# A minibinder against a bacterial GDP-mannose pyrophosphatase

The starting design is a 67-residue minibinder that lays two helices across a largely hydrophobic face of its target, a bacterial GDP-mannose pyrophosphatase. A strand and a loop of the binder add contacts beside them. All structures and binding effects described here are computed, and none has been measured.

Target sequence: MSPTRSWKDLEEETVFSVPFVSISRTHSVRDGDGRRARFYRLHFPDWANIFAITPEDEVVFVHQFRQGVMEYTLELPGGVMEPGEDPLEGARRELVEETGYTSDEWITLGPVYPNPAIQDNRCTTFIARNARLTHPTAFDTDEELEIETIPLAQVAERTLHGQVTNAVIVAGLARALAELGVLNQRR

Starting binder: GPADYVQLVIAQLVTALQTPEDHEEDITVEVRSPRTGDVKASKTLNKEEIDLLREIGESNLRQAYGQ

Structure prediction before any mutation:
Amino acid sequence: MSPTRSWKDLEEETVFSVPFVSISRTHSVRDGDGRRARFYRLHFPDWANIFAITPEDEVVFVHQFRQGVMEYTLELPGGVMEPGEDPLEGARRELVEETGYTSDEWITLGPVYPNPAIQDNRCTTFIARNARLTHPTAFDTDEELEIETIPLAQVAERTLHGQVTNAVIVAGLARALAELGVLNQRR
Amino acid sequence: GPADYVQLVIAQLVTALQTPEDHEEDITVEVRSPRTGDVKASKTLNKEEIDLLREIGESNLRQAYGQ
């Protein structure tokens, strides 16, 4: 391998915190040349999102307003884990809270790092099979999320053509579609 | 909940990056409901915290977008 620019942490110290979130400073040394530098790492809670499929082969989406683009974006339901919460339990909670859907049949997919340059949290995508609307929604947020179900057969094409624009959601969709064997639909 | 505090930290970093180095007054940063206006998370920052958050924010920008 070429000489690496990897870093080794000599020290790490929490320098700022609010409930659930902290920031640490690292003092690090670079392999190869011994350069020393400070870096700051954001310690965010993990996320989850859920690819929920109904018995009618429709996938549950939500419309989320995203201030950075001033639009509603089409997204999978999901959210932030509570302290100490098992990610699957958190995913079940988020699905029912945002959409009212529940499922007894779950598949865990691999995680992504939402922004590994500065934060250490992961977002895990789950598939919820045979998802059914069983509960009224429980809004912990200021806005009621609008729900749209989309036929599974259309999801790959809509994702490919830019109807889903949140990168973390695109990654989750790609993994879920691959797991279900429908990612390679080219038309 | 935890999501509100993630938003609070981001808002604090943005606020600090926009605050002049000679600013001496405390700044209160809030995350509010867009629908109701209710405060969901809040923190008042003194000058030392603002200066620290500016340094953190500048470093994060270099880590994420530098080179």

The binder's first helix runs over target F16, V18 to V21, F44 and P45. Its second helix crosses target V15, I23 and Y40 and ends near A117 and I118. Binder S33, P34 and K40 meet target D142. Each step makes one or more replacements in the best design so far and is compared with that design.

## The second helix and its surroundings

We begin with L13Q/L45F/N60S. Binder L13 grazes target L42, L45 rests on target F16, and N60 hydrogen-bonds to the backbone of target Y40 while touching I118. Would you predict a stronger or a weaker binder? Much weaker. The model cannot place this variant with confidence, so there are no new contacts to read. Serine may be too short to do the work of N60, but either leucine replacement could also be responsible.

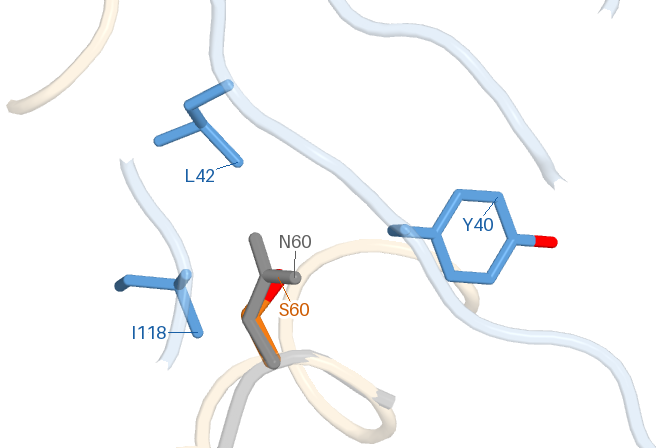
N60S near target Y40, L42 and I118, with the old side chain in gray, the new one in orange and target residues in blue. In every panel, a dashed line is a polar contact in that particular model; the text goes by what most predictions agree on, which may be fewer bonds.

Binder S33 hydrogen-bonds to target D142, and L52 lies against target V15. Does S33K/L52E improve predicted affinity over the starting design? No, it is far poorer, and again the binder's position is uncertain. A charged glutamate beside a hydrophobic valine is a plausible cause, though giving up the serine's hydrogen bond may matter too.

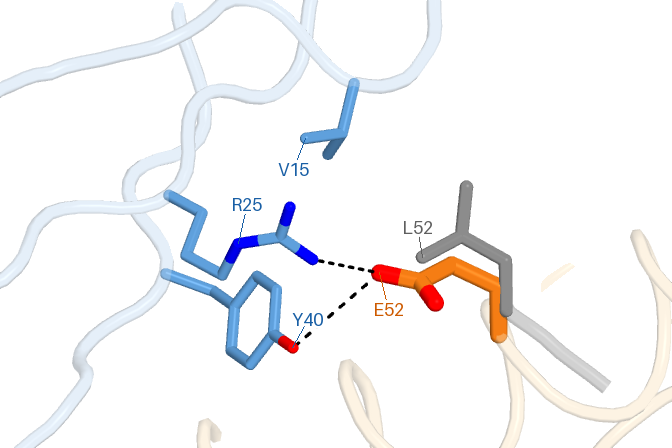
L52E with target V15, R25 and Y40.

Next comes A3S/R35N/E49D. Binder A3 sits on target V80, R35 brushes target T141 and D142, and E49 just reaches target F16. Is the variant likely to gain or lose affinity? It is predicted to lose. S3 still meets V80, N35 hydrogen-bonds to the backbone of D142, and binder Q63 picks up target I118, while the shorter D49 has no lasting contact. A new hydrogen bond is no guarantee of improvement, and these contacts leave the loss unexplained.

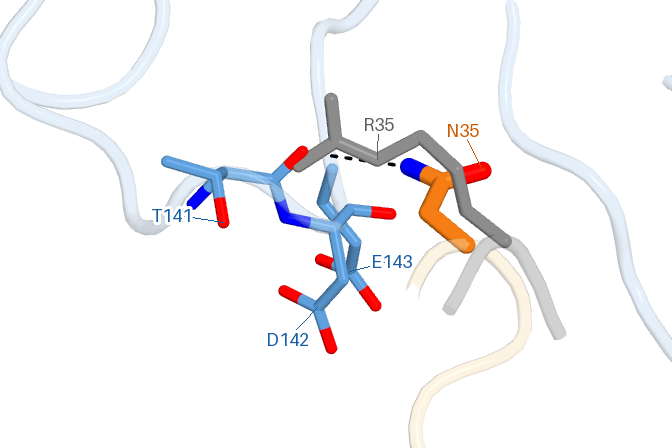
R35N with target T141, D142 and E143.

Now take I56V/N60L/A64Q. Binder I56 covers target I23 and Y40, N60 has its bond to the Y40 backbone and its contact with I118, and A64 skims target A117 and I118. True or false: this variant is predicted to bind less tightly? False; it is modelled as tighter, and all three replacements carry forward.

V56 keeps the same partners. L60 gives up the hydrogen bond but nestles among target Y40, L42 and I118, and Q64 hydrogen-bonds to target N115. Leucine probably suits that nonpolar cluster better than a small polar residue does, although the credit belongs to the three together.

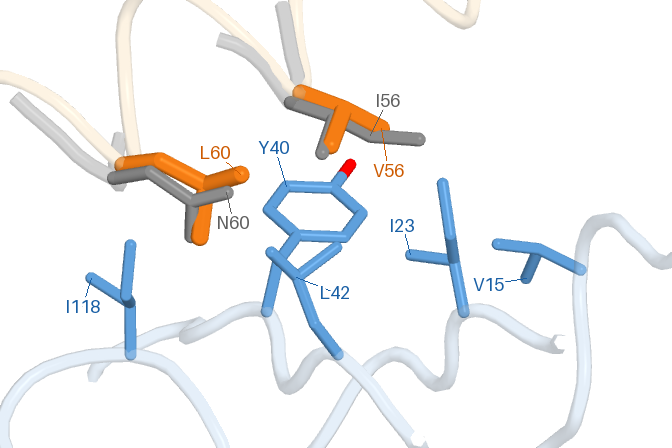
N60L and I56V with target V15, I23, Y40, L42 and I118.

## The first helix

Binder G1 makes only glancing contact with target F20. If the binder carried G1N, would its predicted binding get stronger? No, it would stay about the same, and we keep glycine. Asparagine is just as loosely engaged with F20, so the tip of the chain seems to contribute little.

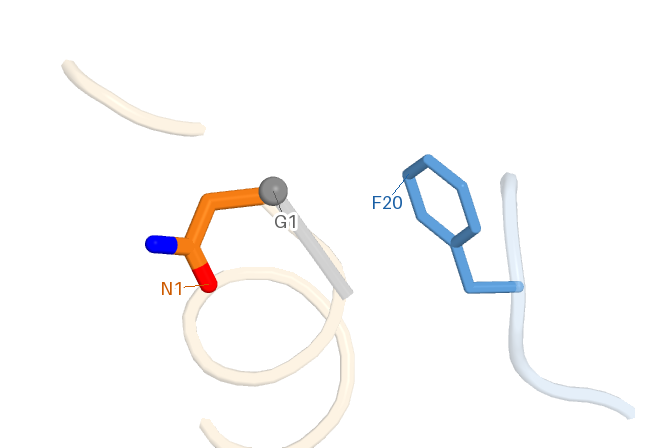
G1N beside target F20.

Binder Y5 lies across target V18, P19 and F20. Would you call the prediction for Y5F better, worse or a tie? A tie, so tyrosine stays. Phenylalanine covers the same residues, although binder P34 loses touch with target D142 elsewhere. The two side chains differ only by a hydroxyl, which suggests that the ring does the work.

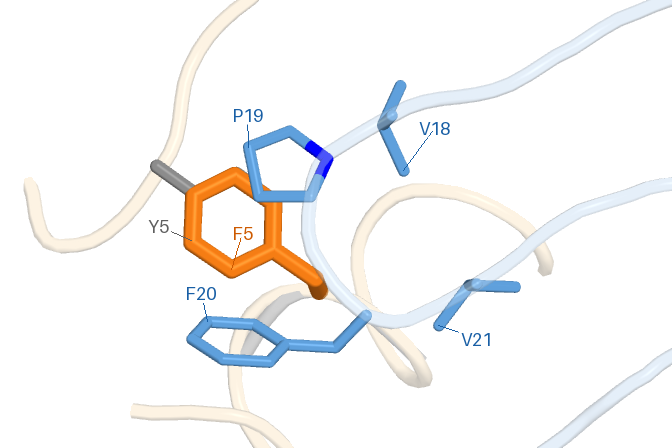
Y5F with target V18, P19, F20 and V21.

Binder I10 sits at the fringe of the interface, hardly reaching target F44. With I10Q, would you expect a stronger or a weaker binder? The prediction is stronger, and Q10 joins the best design so far. Glutamine is equally marginal against F44, so the contacts do not explain the gain. Perhaps a polar, helix-friendly residue simply suits this edge better.

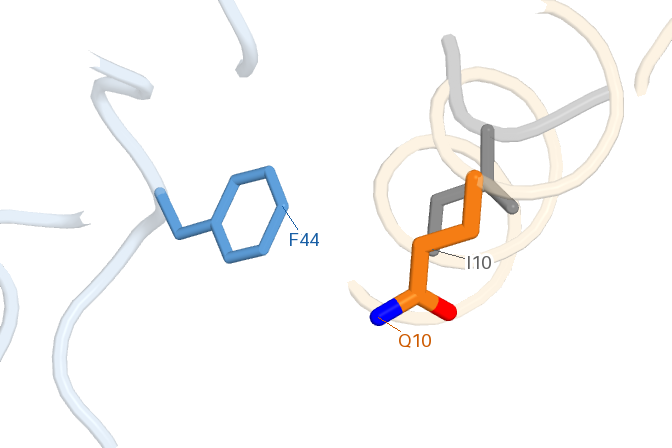
I10Q beside target F44.

Consider Y5D/V6W/S59V. Binder Y5 spans target V18 to F20, V6 fits against target F44 and P45, and S59 touches target Y40. Does this variant have better predicted affinity than the best design so far? No, far poorer.

D5 hydrogen-bonds to the F20 backbone but leaves P19, W6 trades P45 for target L42, and V59 stays on Y40. Binder P2 also parts from target E82, A3 from V80, and K40 from its salt bridge with D142. Removing one ring and inserting a larger one next door may unseat the helix, but no single replacement can be blamed.

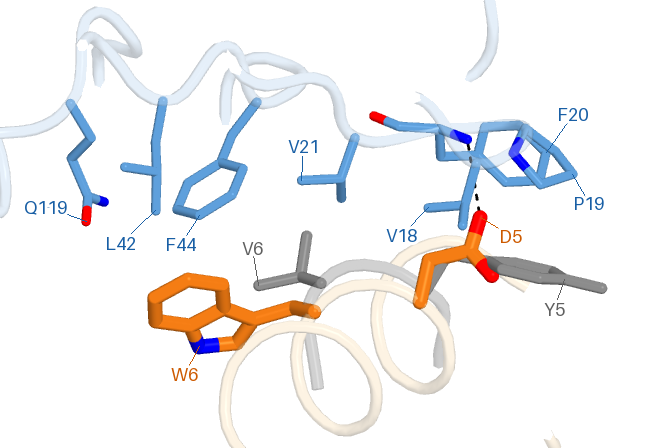
Y5D and V6W with target V18 to V21, L42, F44 and Q119.

## Around target F16 and the neighboring helix contacts

Return to binder L52, which rests on target V15. Is L52W likely to gain or lose affinity? It is predicted to lose a great deal. Tryptophan reaches both V15 and target F16, but binder Q12, K43 and L45 all come away from F16. The big ring appears to displace its own neighbors. Taken with the earlier glutamate variant, this suggests that the site wants a nonpolar side chain of moderate size.

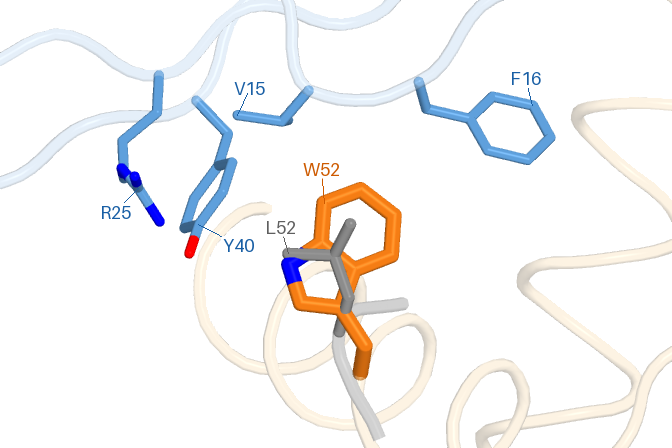
L52W with target V15, F16, R25 and Y40.

V6L/Q63I alters both helices. Binder V6 meets target F44 and P45, while Q63 leans on target F39 and hydrogen-bonds to the backbones of Y40 and A117. True or false: the variant is expected to bind less tightly? True, by a wide margin, and no reliable placement emerges. Isoleucine has no side-chain group to make those bonds, and leucine may crowd the valine's site. Either could account for the loss.

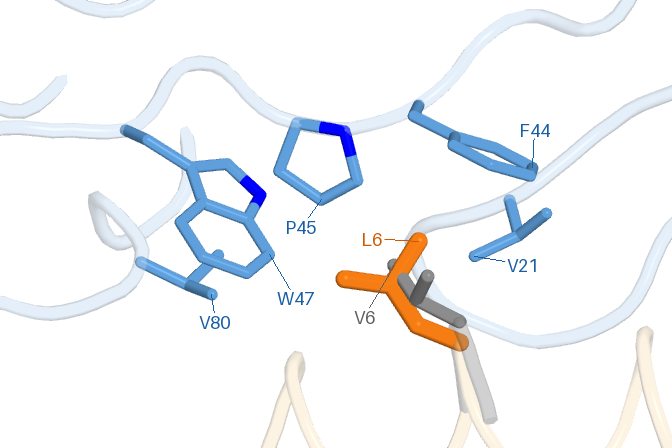
V6L with target V21, F44, P45, W47 and V80.

Binder K43 lies against target F16. Would K43R strengthen predicted binding? No, it stays about level, and lysine remains. Arginine holds on to F16 and adds a hydrogen bond to the backbone of target S17, while the salt bridge from binder K40 to target D142 disappears. The two effects may cancel, or both may be minor.

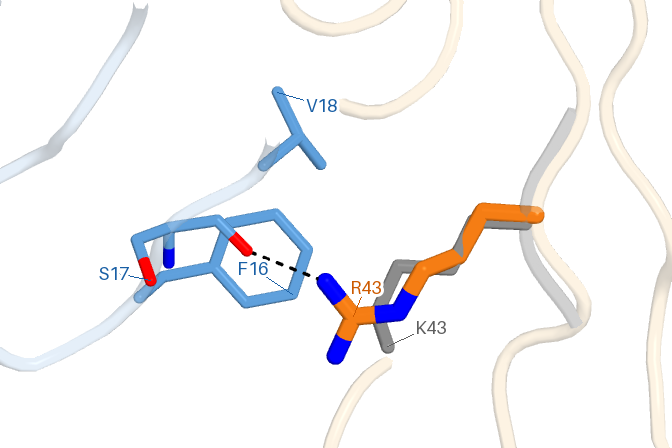
K43R with target F16, S17 and V18.

Binder Q12 also touches target F16, whereas E30, on the first strand, has no persistent partner on the target. Is Q12M/E30A predicted to be better, worse or a tie? Better, and both replacements are kept. M12 stays on F16, and A30 remains out of contact. Methionine's flexible, nonpolar chain plausibly suits an aromatic ring better than an amide does, but an indirect benefit from A30 cannot be excluded.

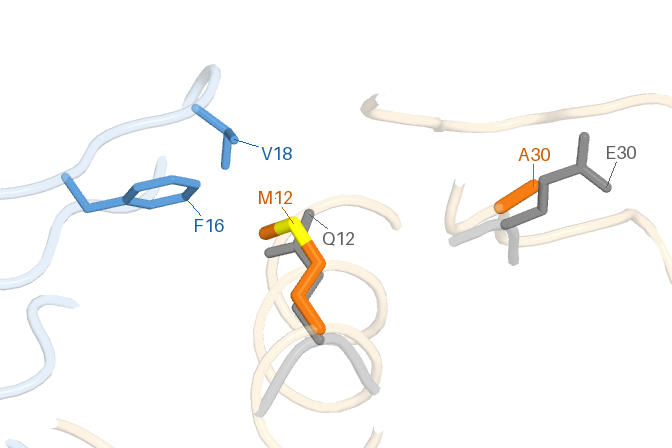
Q12M and E30A, with target F16 and V18.

## The polar contacts and the start of the chain

Now try V6E/R35G/E55Q. Binder V6 sits on target F44 and P45. In the best design so far, R35 hydrogen-bonds to the backbones of target D140 and T141 and lies along D142. Binder E55 forms a salt bridge with target R38, and both touches and hydrogen-bonds to Y40. Would you predict a stronger or a weaker binder? Weaker.

E6 keeps the valine's partners and adds a hydrogen bond to target W47, and binder P2 gains target V80. However, G35 loses hold of the target, Q55 only skims R38 and Y40, and binder K40 drops its salt bridge. The lost polar contacts probably outweigh the additions.

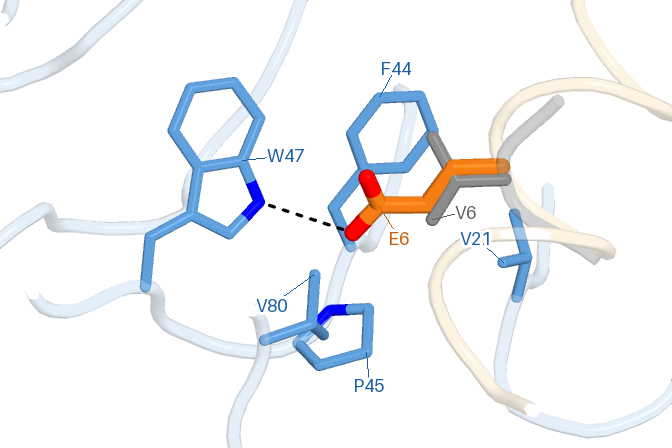
V6E with target V21, F44, P45, W47 and V80.

P2F/R35K/E55D revisits two of those sites. Binder P2 touches target F20 and E82, R35 holds the target's D140 to D142 loop, and E55 engages target R38 and Y40. Does predicted affinity improve? No, it is poorer.

F2 extends its contacts to target V80 and P83, and binder P34 gains target F65, but A3 loses V80. D55 keeps the salt bridge and hydrogen bond without lying against Y40, and K35 merely brushes target E144. Preserving charge may not be enough when the shape changes, though the phenylalanine could share the blame.

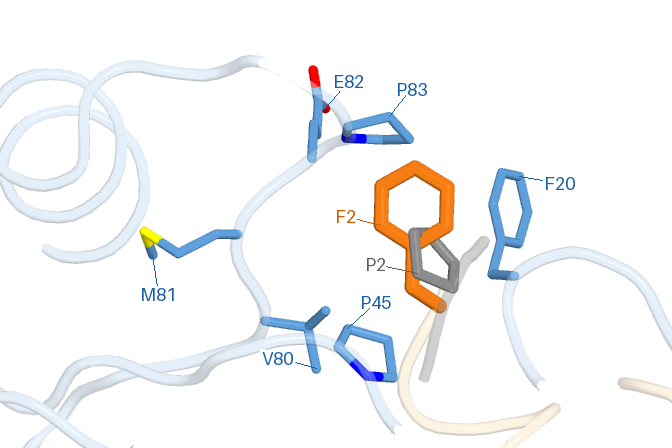
P2F with target F20, P45 and V80 to P83.

Binder Q63 rests on target F39 and bonds to the backbones of Y40 and A117. Is Q63G likely to gain or lose affinity? The model says lose. Glycine retains only a faint contact with A117, and a new contact between binder L13 and target L42 does not make up for it. This single replacement shows that the glutamine matters, probably through its bridging hydrogen bonds and perhaps by steadying the helix.

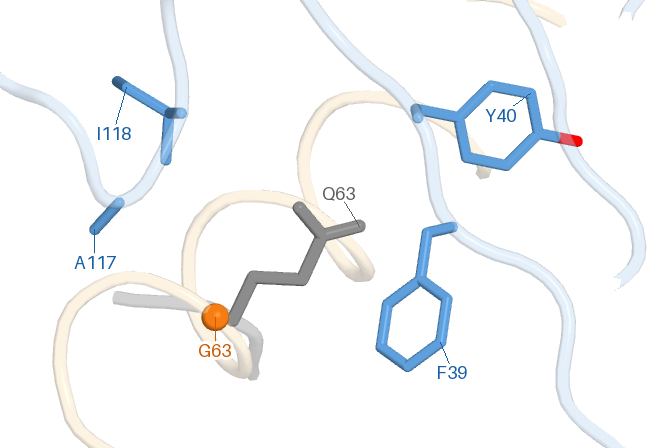
Q63G with target F39, Y40, A117 and I118.

Back to binder Y5, on target V18, P19 and F20. True or false: Y5R is predicted to bind less tightly? True. Arginine reaches the same residues, so the difference presumably lies in the quality of the fit. A flexible, charged chain is likely a poorer cover for this nonpolar patch than the ring of tyrosine or phenylalanine.

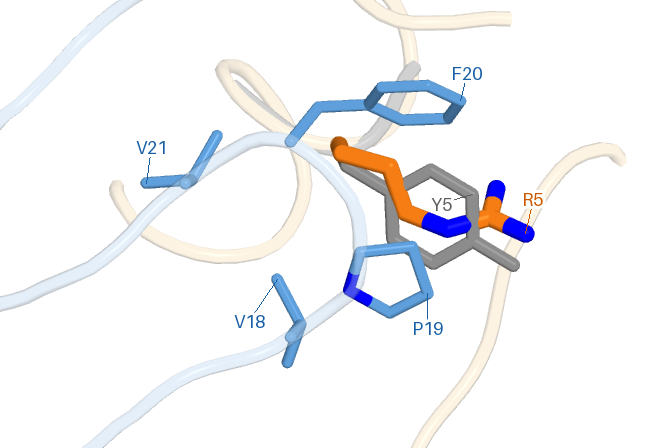
Y5R with target V18, P19, F20 and V21.

Binder G1 still only grazes target F20. If the binder carried G1S, would you expect stronger binding? No, the prediction is about unchanged, and glycine stays. Serine, like asparagine, scarcely meets F20, consistent with a terminus that has little to grip.

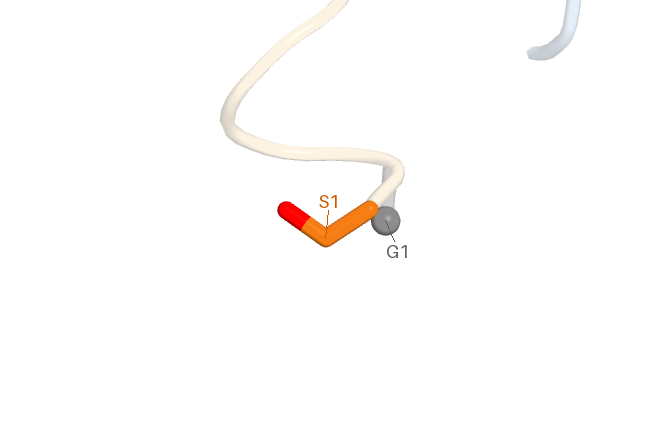
G1S, with no target residue near enough to be drawn.

Y5F comes up again, now in a binder carrying Q10, M12 and A30, with Y5 still across target V18 to F20. Is the prediction better, worse or a tie? A tie, and tyrosine is retained. The ring keeps its partners, while binder S33 loses its hydrogen bond to target D142. The hydroxyl looks dispensable in both backgrounds.

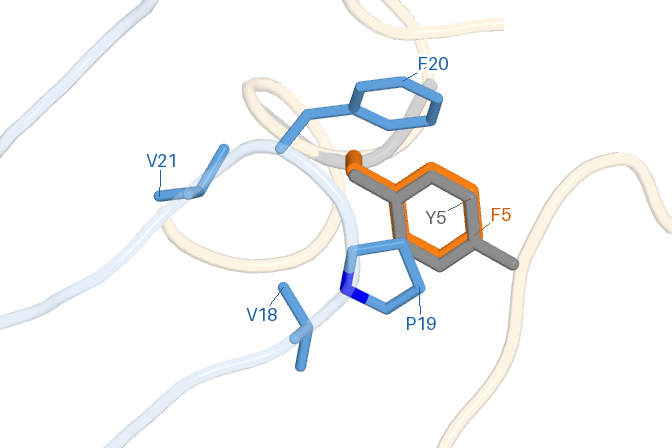
Y5F against target V18, P19, F20 and V21.

## What this target wants from a binder

The best design overall carries I10Q/Q12M/E30A/I56V/N60L/A64Q. It is predicted to bind far better than the starting design, and its interface is modelled with confidence.

Final binder: GPADYVQLVQAMLVTALQTPEDHEEDITVAVRSPRTGDVKASKTLNKEEIDLLREVGESLLRQQYGQ

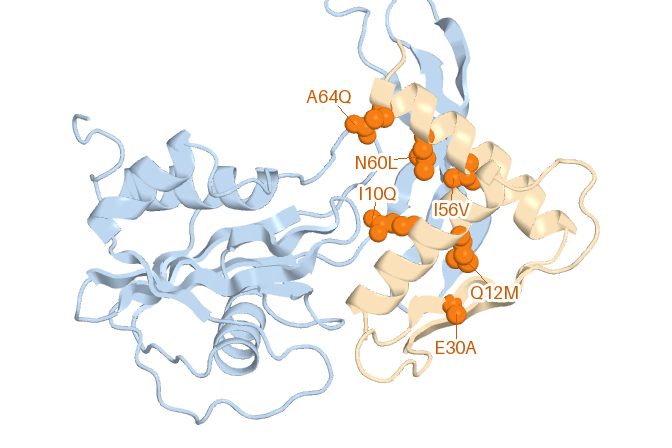
The final complex, with the target in pale blue, the binder in pale orange and side chains that differ from the start as orange spheres.

The predictions favor a well-fitted hydrophobic center. Binder position 5 prefers an aromatic ring over target V18 to F20. Target F16 is best surrounded by moderately sized side chains, including binder M12, L45, L52 and L53. Binder V56 and L60 cover the patch formed by target I23, Y40, L42 and I118. Valine remains the choice at binder position 6, though its alternatives were only tried alongside other replacements.

Around that center, the predictions favor polar side chains with enough reach: binder Q63 to the backbones of target Y40 and A117, E55 to R38 and Y40, R35 to the D140 to D142 loop, and Q64 to N115. Of these, only Q63 was tested alone. Glutamine is also preferred to isoleucine at binder position 10, while position 1 tolerates small polar residues and position 43 takes lysine or arginine.

The things to avoid are a bulky ring at binder position 52, a charge in place of the ring at 5, and removal of the side chain at 63. Be wary, too, of any new contact that comes at the expense of those its neighbors already make.